The target is a DUF3343 domain-containing protein from Oceanispirochaeta.

Target sequence: MHDFLFTFETTHQALKGEKYLKSLSYKVKLIPTPFEIFAECGFSLAVQLGEEGLEKVKNDKNWLHADCYLIIQESGGKKHYERV

Starting minibinder sequence: MITPEELLEKMIKKYGLGKFLKMSDNKIMFYIIRELMKEQGYPPDFNYIPEEIMDKAKEYFEYFIEIKEKLKKLLQ

The predicted pose of the binder on its target:
Amino acid sequence: MHDFLFTFETTHQALKGEKYLKSLSYKVKLIPTPFEIFAECGFSLAVQLGEEGLEKVKNDKNWLHADCYLIIQESGGKKHYERV
Amino acid sequence: MITPEELLEKMIKKYGLGKFLKMSDNKIMFYIIRELMKEQGYPPDFNYIPEEIMDKAKEYFEYFIEIKEKLKKLLQ
Repeated sequence: MHDFLFTFETTHQALKGEKYLKSLSYKVKLIPTPFEIFAECGFSLAVQLGEEGLEKVKNDKNWLHADCYLIIQESGGKKHYERV
Repeated sequence: MITPEELLEKMIKKYGLGKFLKMSDNKIMFYIIRELMKEQGYPPDFNYIPEEIMDKAKEYFEYFIEIKEKLKKLLQ
């Protein structure tokens, strides 16, 4: 189980993505897209997924997202994001 | 607590109808979050948006977009 971030072009797409992930019983959080990833205003979904969960949702045609990142918690409380 | 209708009226008075209709949904959502945080006395730190603020912002956002789309159709 790892933490992932899905980015979106629009708030509307992010909200539809939240409903999609919640419909699959995932606990998802809507957050502003981290500045490290995108310096402009935007919204993303943080969700915990296993390997099978990630494969199921990442390329699922039932939702539209721009990119997916692995969230890596570093020492000192900093987070790092790797595109997956 | 300010209602969705009152906040939309405030936004339109501040920016004008034309600008509201052209504003991106990301900017609309950030406006809503900022105003709700300000009303509740939270500092302007979008790294730490309270869950109750985000939940209300989603509700207000859907209302703002509904009105925006209705107005676009009327002016089409």

All structures and all effects of sequence changes are computed predictions, not measurements.

The M29K/F61Y changes are predicted to compromise affinity severely. In the starting binder, Met29 lies against target Thr11 and Phe43, and Phe61 against target Thr11 and Leu15. The candidate cannot be placed reliably on the target. A charge and a hydroxyl may be costly to bury in this largely nonpolar patch, but their effects cannot be separated.

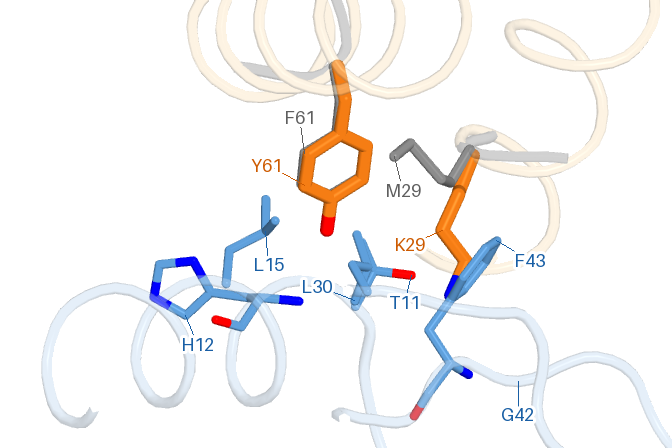
M29K/F61Y overlaid on the earlier design's pose, with old side chains in gray, new ones in orange, and target residues including Thr11, Leu15 and Phe43 in blue. Throughout, dashed lines are the polar contacts of just the one model drawn; the description keeps to bonds found in a majority of the models.

I33V/I65M is a probable wash, and the starting design is retained. Binder Ile33 rests on target Phe43, which the shorter valine only grazes, while position 65 makes no lasting contact with either side chain. Binder Asn26 gains packing against target Thr10, and binder Phe30 loses it against target Pro32.

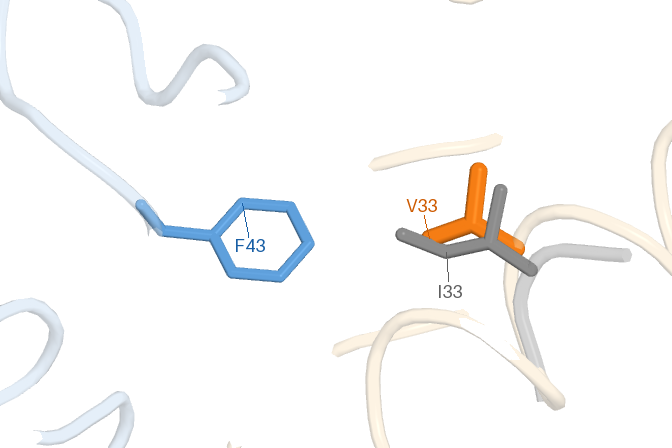
I33V beside target Phe43.

The D25E/M29W candidate, built from the starting design, is predicted to be much the weaker binder. Binder Asp25 normally sits against target Thr10 and Thr11 and hydrogen-bonds to the backbone of Thr11 and His12. No dependable complex emerges. Glutamate may overreach that backbone site, and tryptophan may be too large for the space Met29 fills.

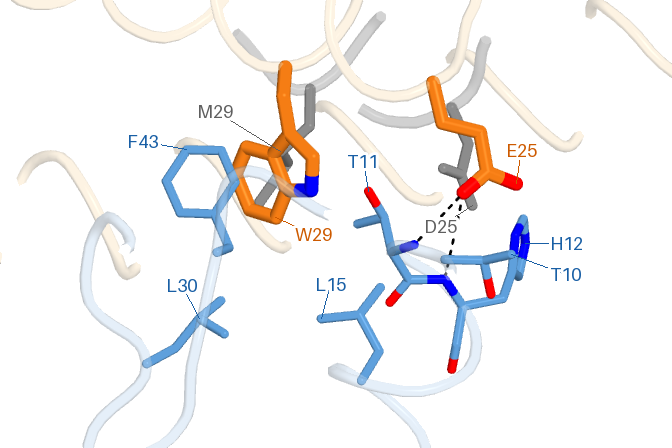
D25E/M29W with target Thr10, Thr11, His12 and Phe43.

D25E/K58F/F61L probably leaves the binder holding the target far less tightly, and the predicted arrangement is uncertain. Binder Lys58 originally lies along target Leu15 and Leu30 and forms a salt bridge with Glu18, despite the nearby positive charge of target Lys22. Phenylalanine cannot form that bridge, although altering binder Asp25 and Phe61 could matter as much.

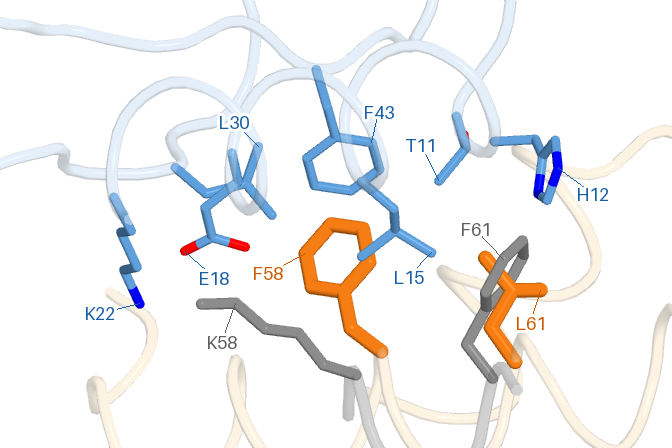
K58F/F61L with target Thr11, Leu15, Glu18 and Leu30.

If D25N/M54F/E62R is introduced, the predicted verdict for binding is a large impairment. Beforehand, binder Met54 touches target Leu30 and binder Glu62 pairs with target Lys19; afterward, no contacts can be trusted. Asparagine removes the charge facing the target backbone, phenylalanine adds rigid bulk, and arginine could repel Lys19. Any of these might contribute.

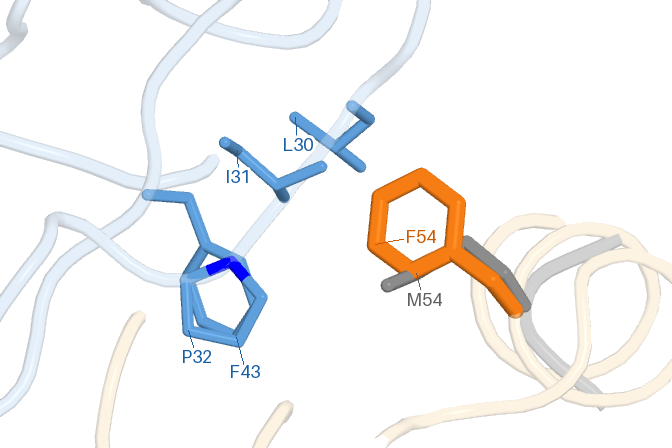
M54F overlaid on the earlier design's pose, near target Leu30, Ile31, Pro32 and Phe43.

The M11A/F46M/I67M changes boost predicted affinity, and this candidate becomes the best design so far. Binder positions 11 and 67 have no persistent target contact, and loop position 46 only brushes target Pro32 before and after. Binder Asn26 picks up target Thr10, while binder Phe30 loses its packing against target Gly42. These small shifts do not explain the gain or single out one change.

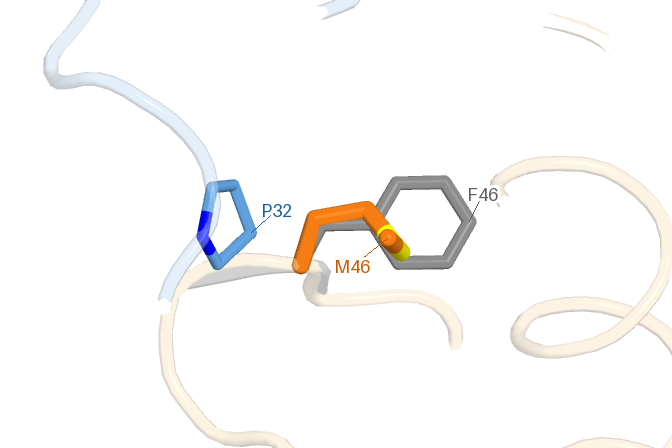
F46M beside target Pro32.

F30S/M37L/E62D is a probable impairment relative to the new best design. The ring of binder Phe30 covers target Cys41 and Phe43, which the small, polar serine scarcely reaches. Binder position 37 makes no steady contact, and Glu62 by now has only a glancing contact with target Leu15 to lose. Reduced nonpolar packing at position 30 is the likeliest cause, though it is not isolated.

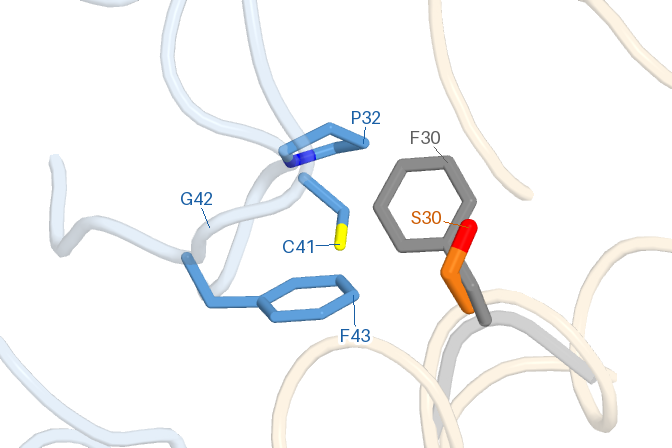
F30S with target Pro32, Cys41, Gly42 and Phe43.

The K56L/F64M candidate, built from the best design so far, is modelled as neither stronger nor weaker and is not carried forward. Both positions lie in the binder's fourth helix, and neither engages the target consistently before or after, which fits their tolerance of these changes.

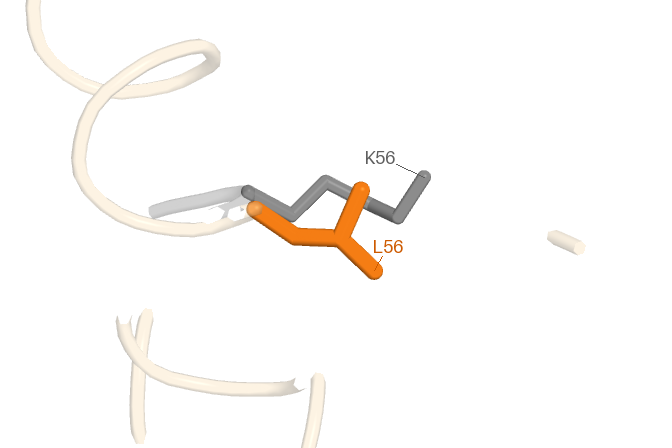
K56L, with no target residue close enough to be drawn.

M29Y/M46A is expected to leave the binder attached much less tightly. Binder Met46 only skims target Pro32, whereas Met29 fits against target Thr11 and Phe43. The candidate has no reliable binding position, as with lysine or tryptophan at position 29. This suggests a need for a slender, uncharged side chain there, although alanine at position 46 may also contribute.

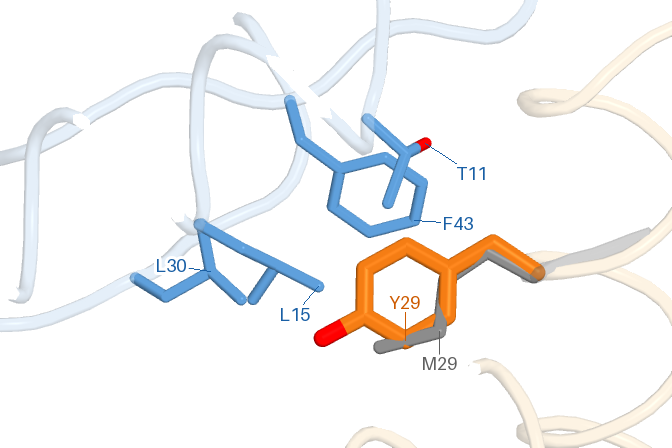
M29Y overlaid on the earlier design's pose, near target Thr11, Leu15, Leu30 and Phe43.

With F30Y/M54G/E62Q introduced, the computed verdict is severe impairment, with no convincing placement on the target. Tyrosine adds a hydroxyl to the binder ring that meets target Cys41 and Phe43. Glycine removes the side chain that reaches target Leu30 and may loosen the binder's fourth helix. Either seems a likelier cause than replacing the marginally engaged Glu62.

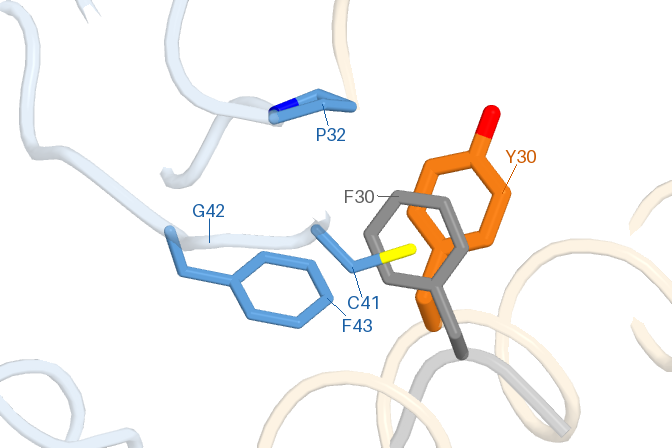
F30Y with target Pro32, Cys41, Gly42 and Phe43.

The M29I/M54I/E62D candidate looks like a large step backward in the predictions. The two binder methionines that meet target Thr11, Phe43 and Leu30 become isoleucines, and the resulting complex is too uncertain to read. Isoleucine is also hydrophobic but branches next to the backbone, so shape and reach may matter at one or both sites.

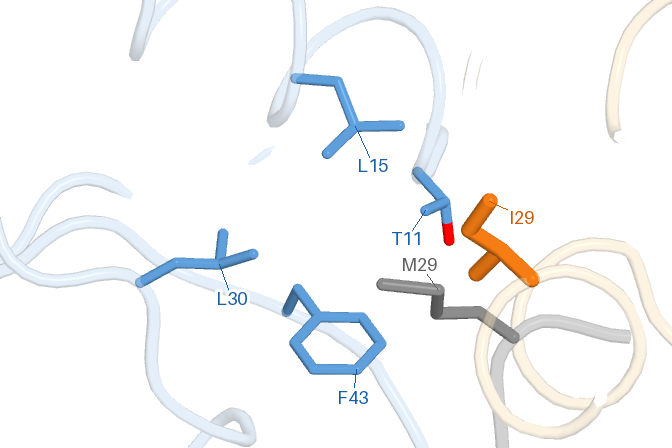
M29I with target Thr11, Leu15, Leu30 and Phe43.

The D25P/I33V changes sharply compromise predicted affinity. Binder Pro25 leans on target His12 but makes neither of the aspartate's backbone hydrogen bonds. Neighbouring Asn26 loses its bond to the backbone of target Glu9 and its packing against Thr10, and binder Val33 hardly reaches target Phe43. New contacts from binder Met54 to target Phe43 and from binder Phe61 to target His12 do not compensate. Because I33V was tolerated earlier, proline is the main suspect.

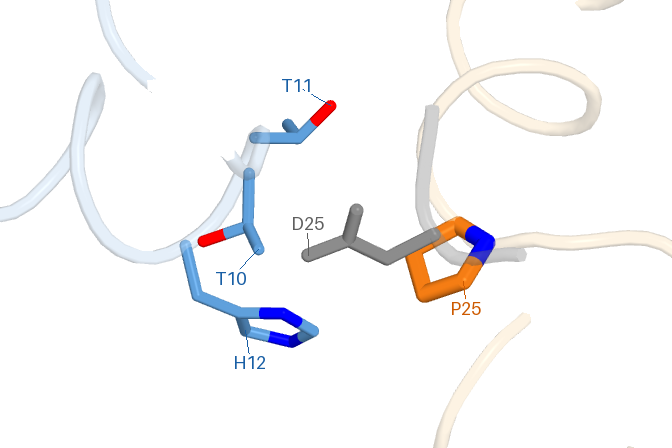
D25P with target Thr10, Thr11 and His12.

I49V/F61M is a probable impairment, and a large one. In the binder loop, valine keeps only a trace of the contact Ile49 makes with target Pro32. Binder Met61 retains target Leu15 but loses Thr11. Gains elsewhere, including binder Met54 against target Pro32 and a salt bridge from binder Glu62 to target Lys19, apparently cannot offset the thinner packing at the two changed sites.

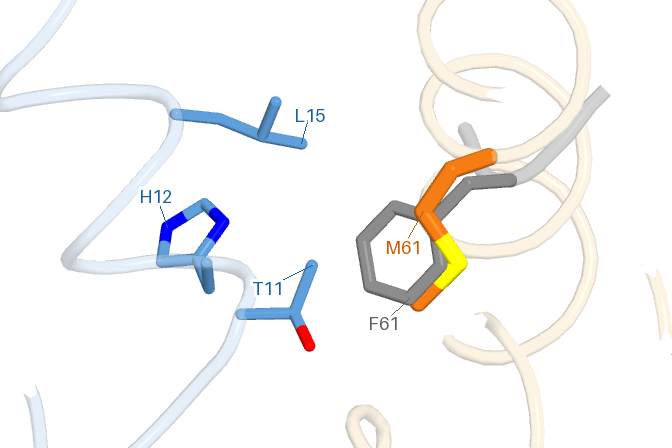
F61M with target Thr11, His12 and Leu15.

The M46F/K58E candidate is predicted to be a far weaker binder than the best design so far. Binder Glu58 still lies along target Leu15 and Leu30, but the salt bridge to target Glu18 gives way to two neighbouring negative charges. Binder position 46 still just grazes target Pro32, and Asn26 slips off target Thr10. With packing at position 58 preserved, charge reversal is the most plausible explanation.

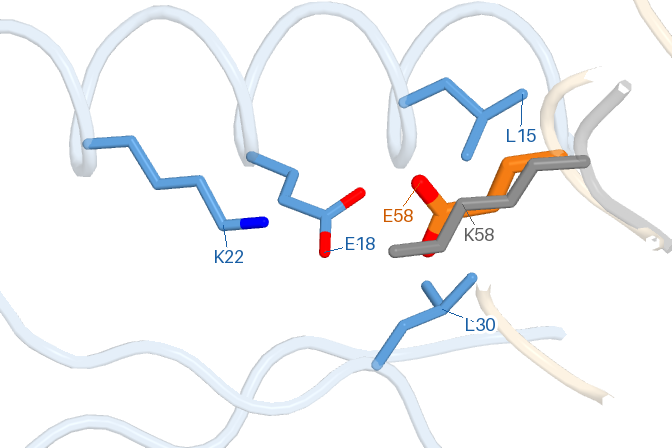
K58E with target Leu15, Glu18, Lys22 and Leu30.

I65M/K68Q is predicted to leave the binder holding the target more tightly, and both changes join the best design so far. Neither of these fourth-helix positions contacts the target steadily before or after, although binder Phe30 regains its packing against target Gly42. The effect may be indirect. I65M earlier gave no gain alongside I33V, but that different context does not establish K68Q as the cause.

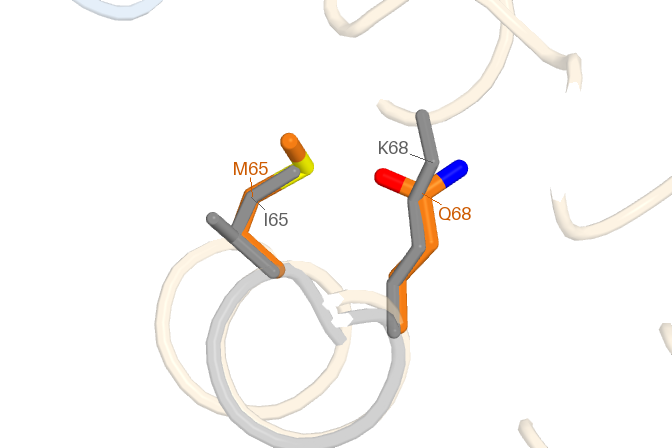
I65M/K68Q, with no target residue close enough to be drawn.

If D25E/K58P is introduced, binding is expected to be greatly impaired. Binder Glu25 keeps the bonds to the backbone of target Thr11 and His12 and adds one to the His12 side chain, but no longer nestles against Thr10 and Thr11. Binder Asn26 loses its hold on target Glu9 and Thr10, as does Phe30 on target Gly42. Binder Pro58 retains only target Leu15, forfeits the salt bridge and may distort its helix. Both changes could be responsible.

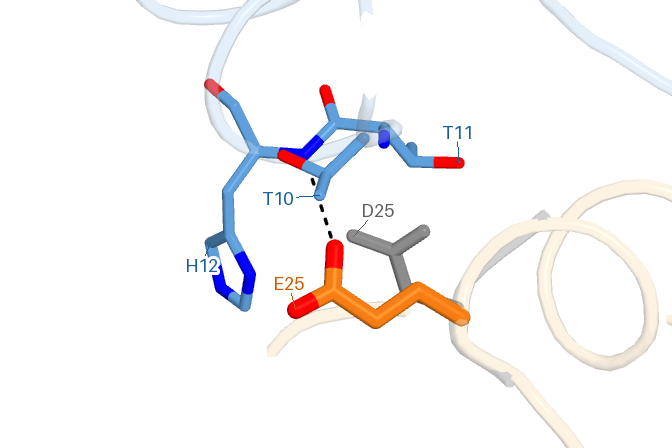
D25E with target Thr10, Thr11 and His12.

The E39D/M46F candidate looks like a wash in the predictions and is not kept. Binder position 39 has no stable target contact. Binder Met46 now rests on target Pro32; phenylalanine touches it only lightly, while binder Phe30 gains contact with it, perhaps compensating. This tolerance supports attributing the earlier M46F/K58E loss mainly to K58E.

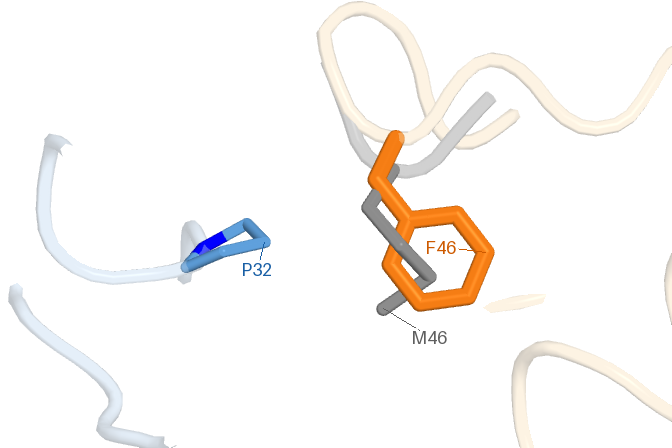
M46F beside target Pro32.

The E62D/L75N changes are predicted to spare affinity, and the best design so far stands. Shortening binder Glu62 removes a faint contact with target Lys19, and position 75 has no regular target partner in either form. Binder Lys58 also loses its packing against target Leu30 without evident cost. E62D is therefore unlikely to explain the losses in earlier candidates that carried it.

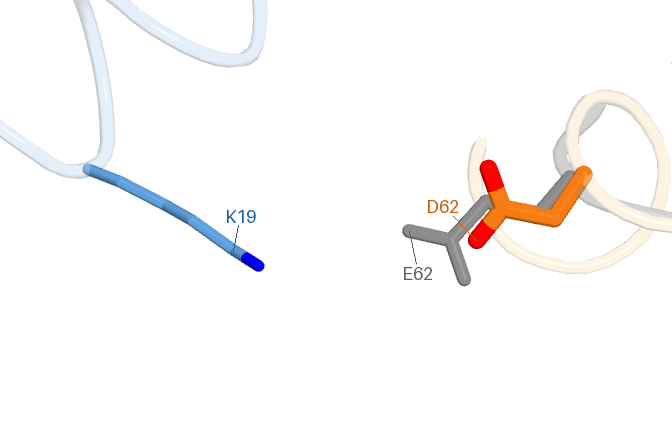
E62D beside target Lys19.

The best design overall carries M11A/F46M/I65M/I67M/K68Q. It is predicted to bind far better than the starting design, and its interface is modelled with confidence.

Final sequence: MITPEELLEKAIKKYGLGKFLKMSDNKIMFYIIRELMKEQGYPPDMNYIPEEIMDKAKEYFEYFMEMQEKLKKLLQ

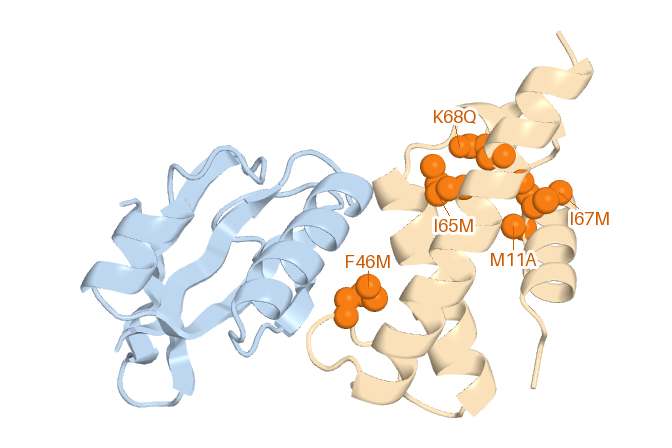
The final complex, with the target in pale blue, the binder in pale orange, and side chains that differ from the start as orange spheres.

The predictions favor a binder with short polar side chains beside a closely fitted hydrophobic patch. On the binder's third helix, Asp25 bonds to the backbone of target Thr11 and His12, and Asn26 to that of target Glu9, Thr11 and Cys41. Flexible Met29, aromatic Phe30 and aliphatic Ile33 gather around target Phe43. In the binder loop, Ile49 and the more tolerant position 46 offer nonpolar surface to target Pro32. On the fourth helix, Met54 meets target Leu30, the Phe61 ring spans target Thr11 and Leu15, and positively charged Lys58 pairs with target Glu18.

The predictions disfavor replacing binder Asp25, putting charged, aromatic or branched residues at position 29, shrinking the main hydrophobic contacts, reversing the charge at position 58, and placing proline or glycine in the contacting helices. These preferences are inferred from changes made in combination. The favored route is to preserve the central contacts and vary positions at or beyond the edge of the interface, where both predicted gains arise.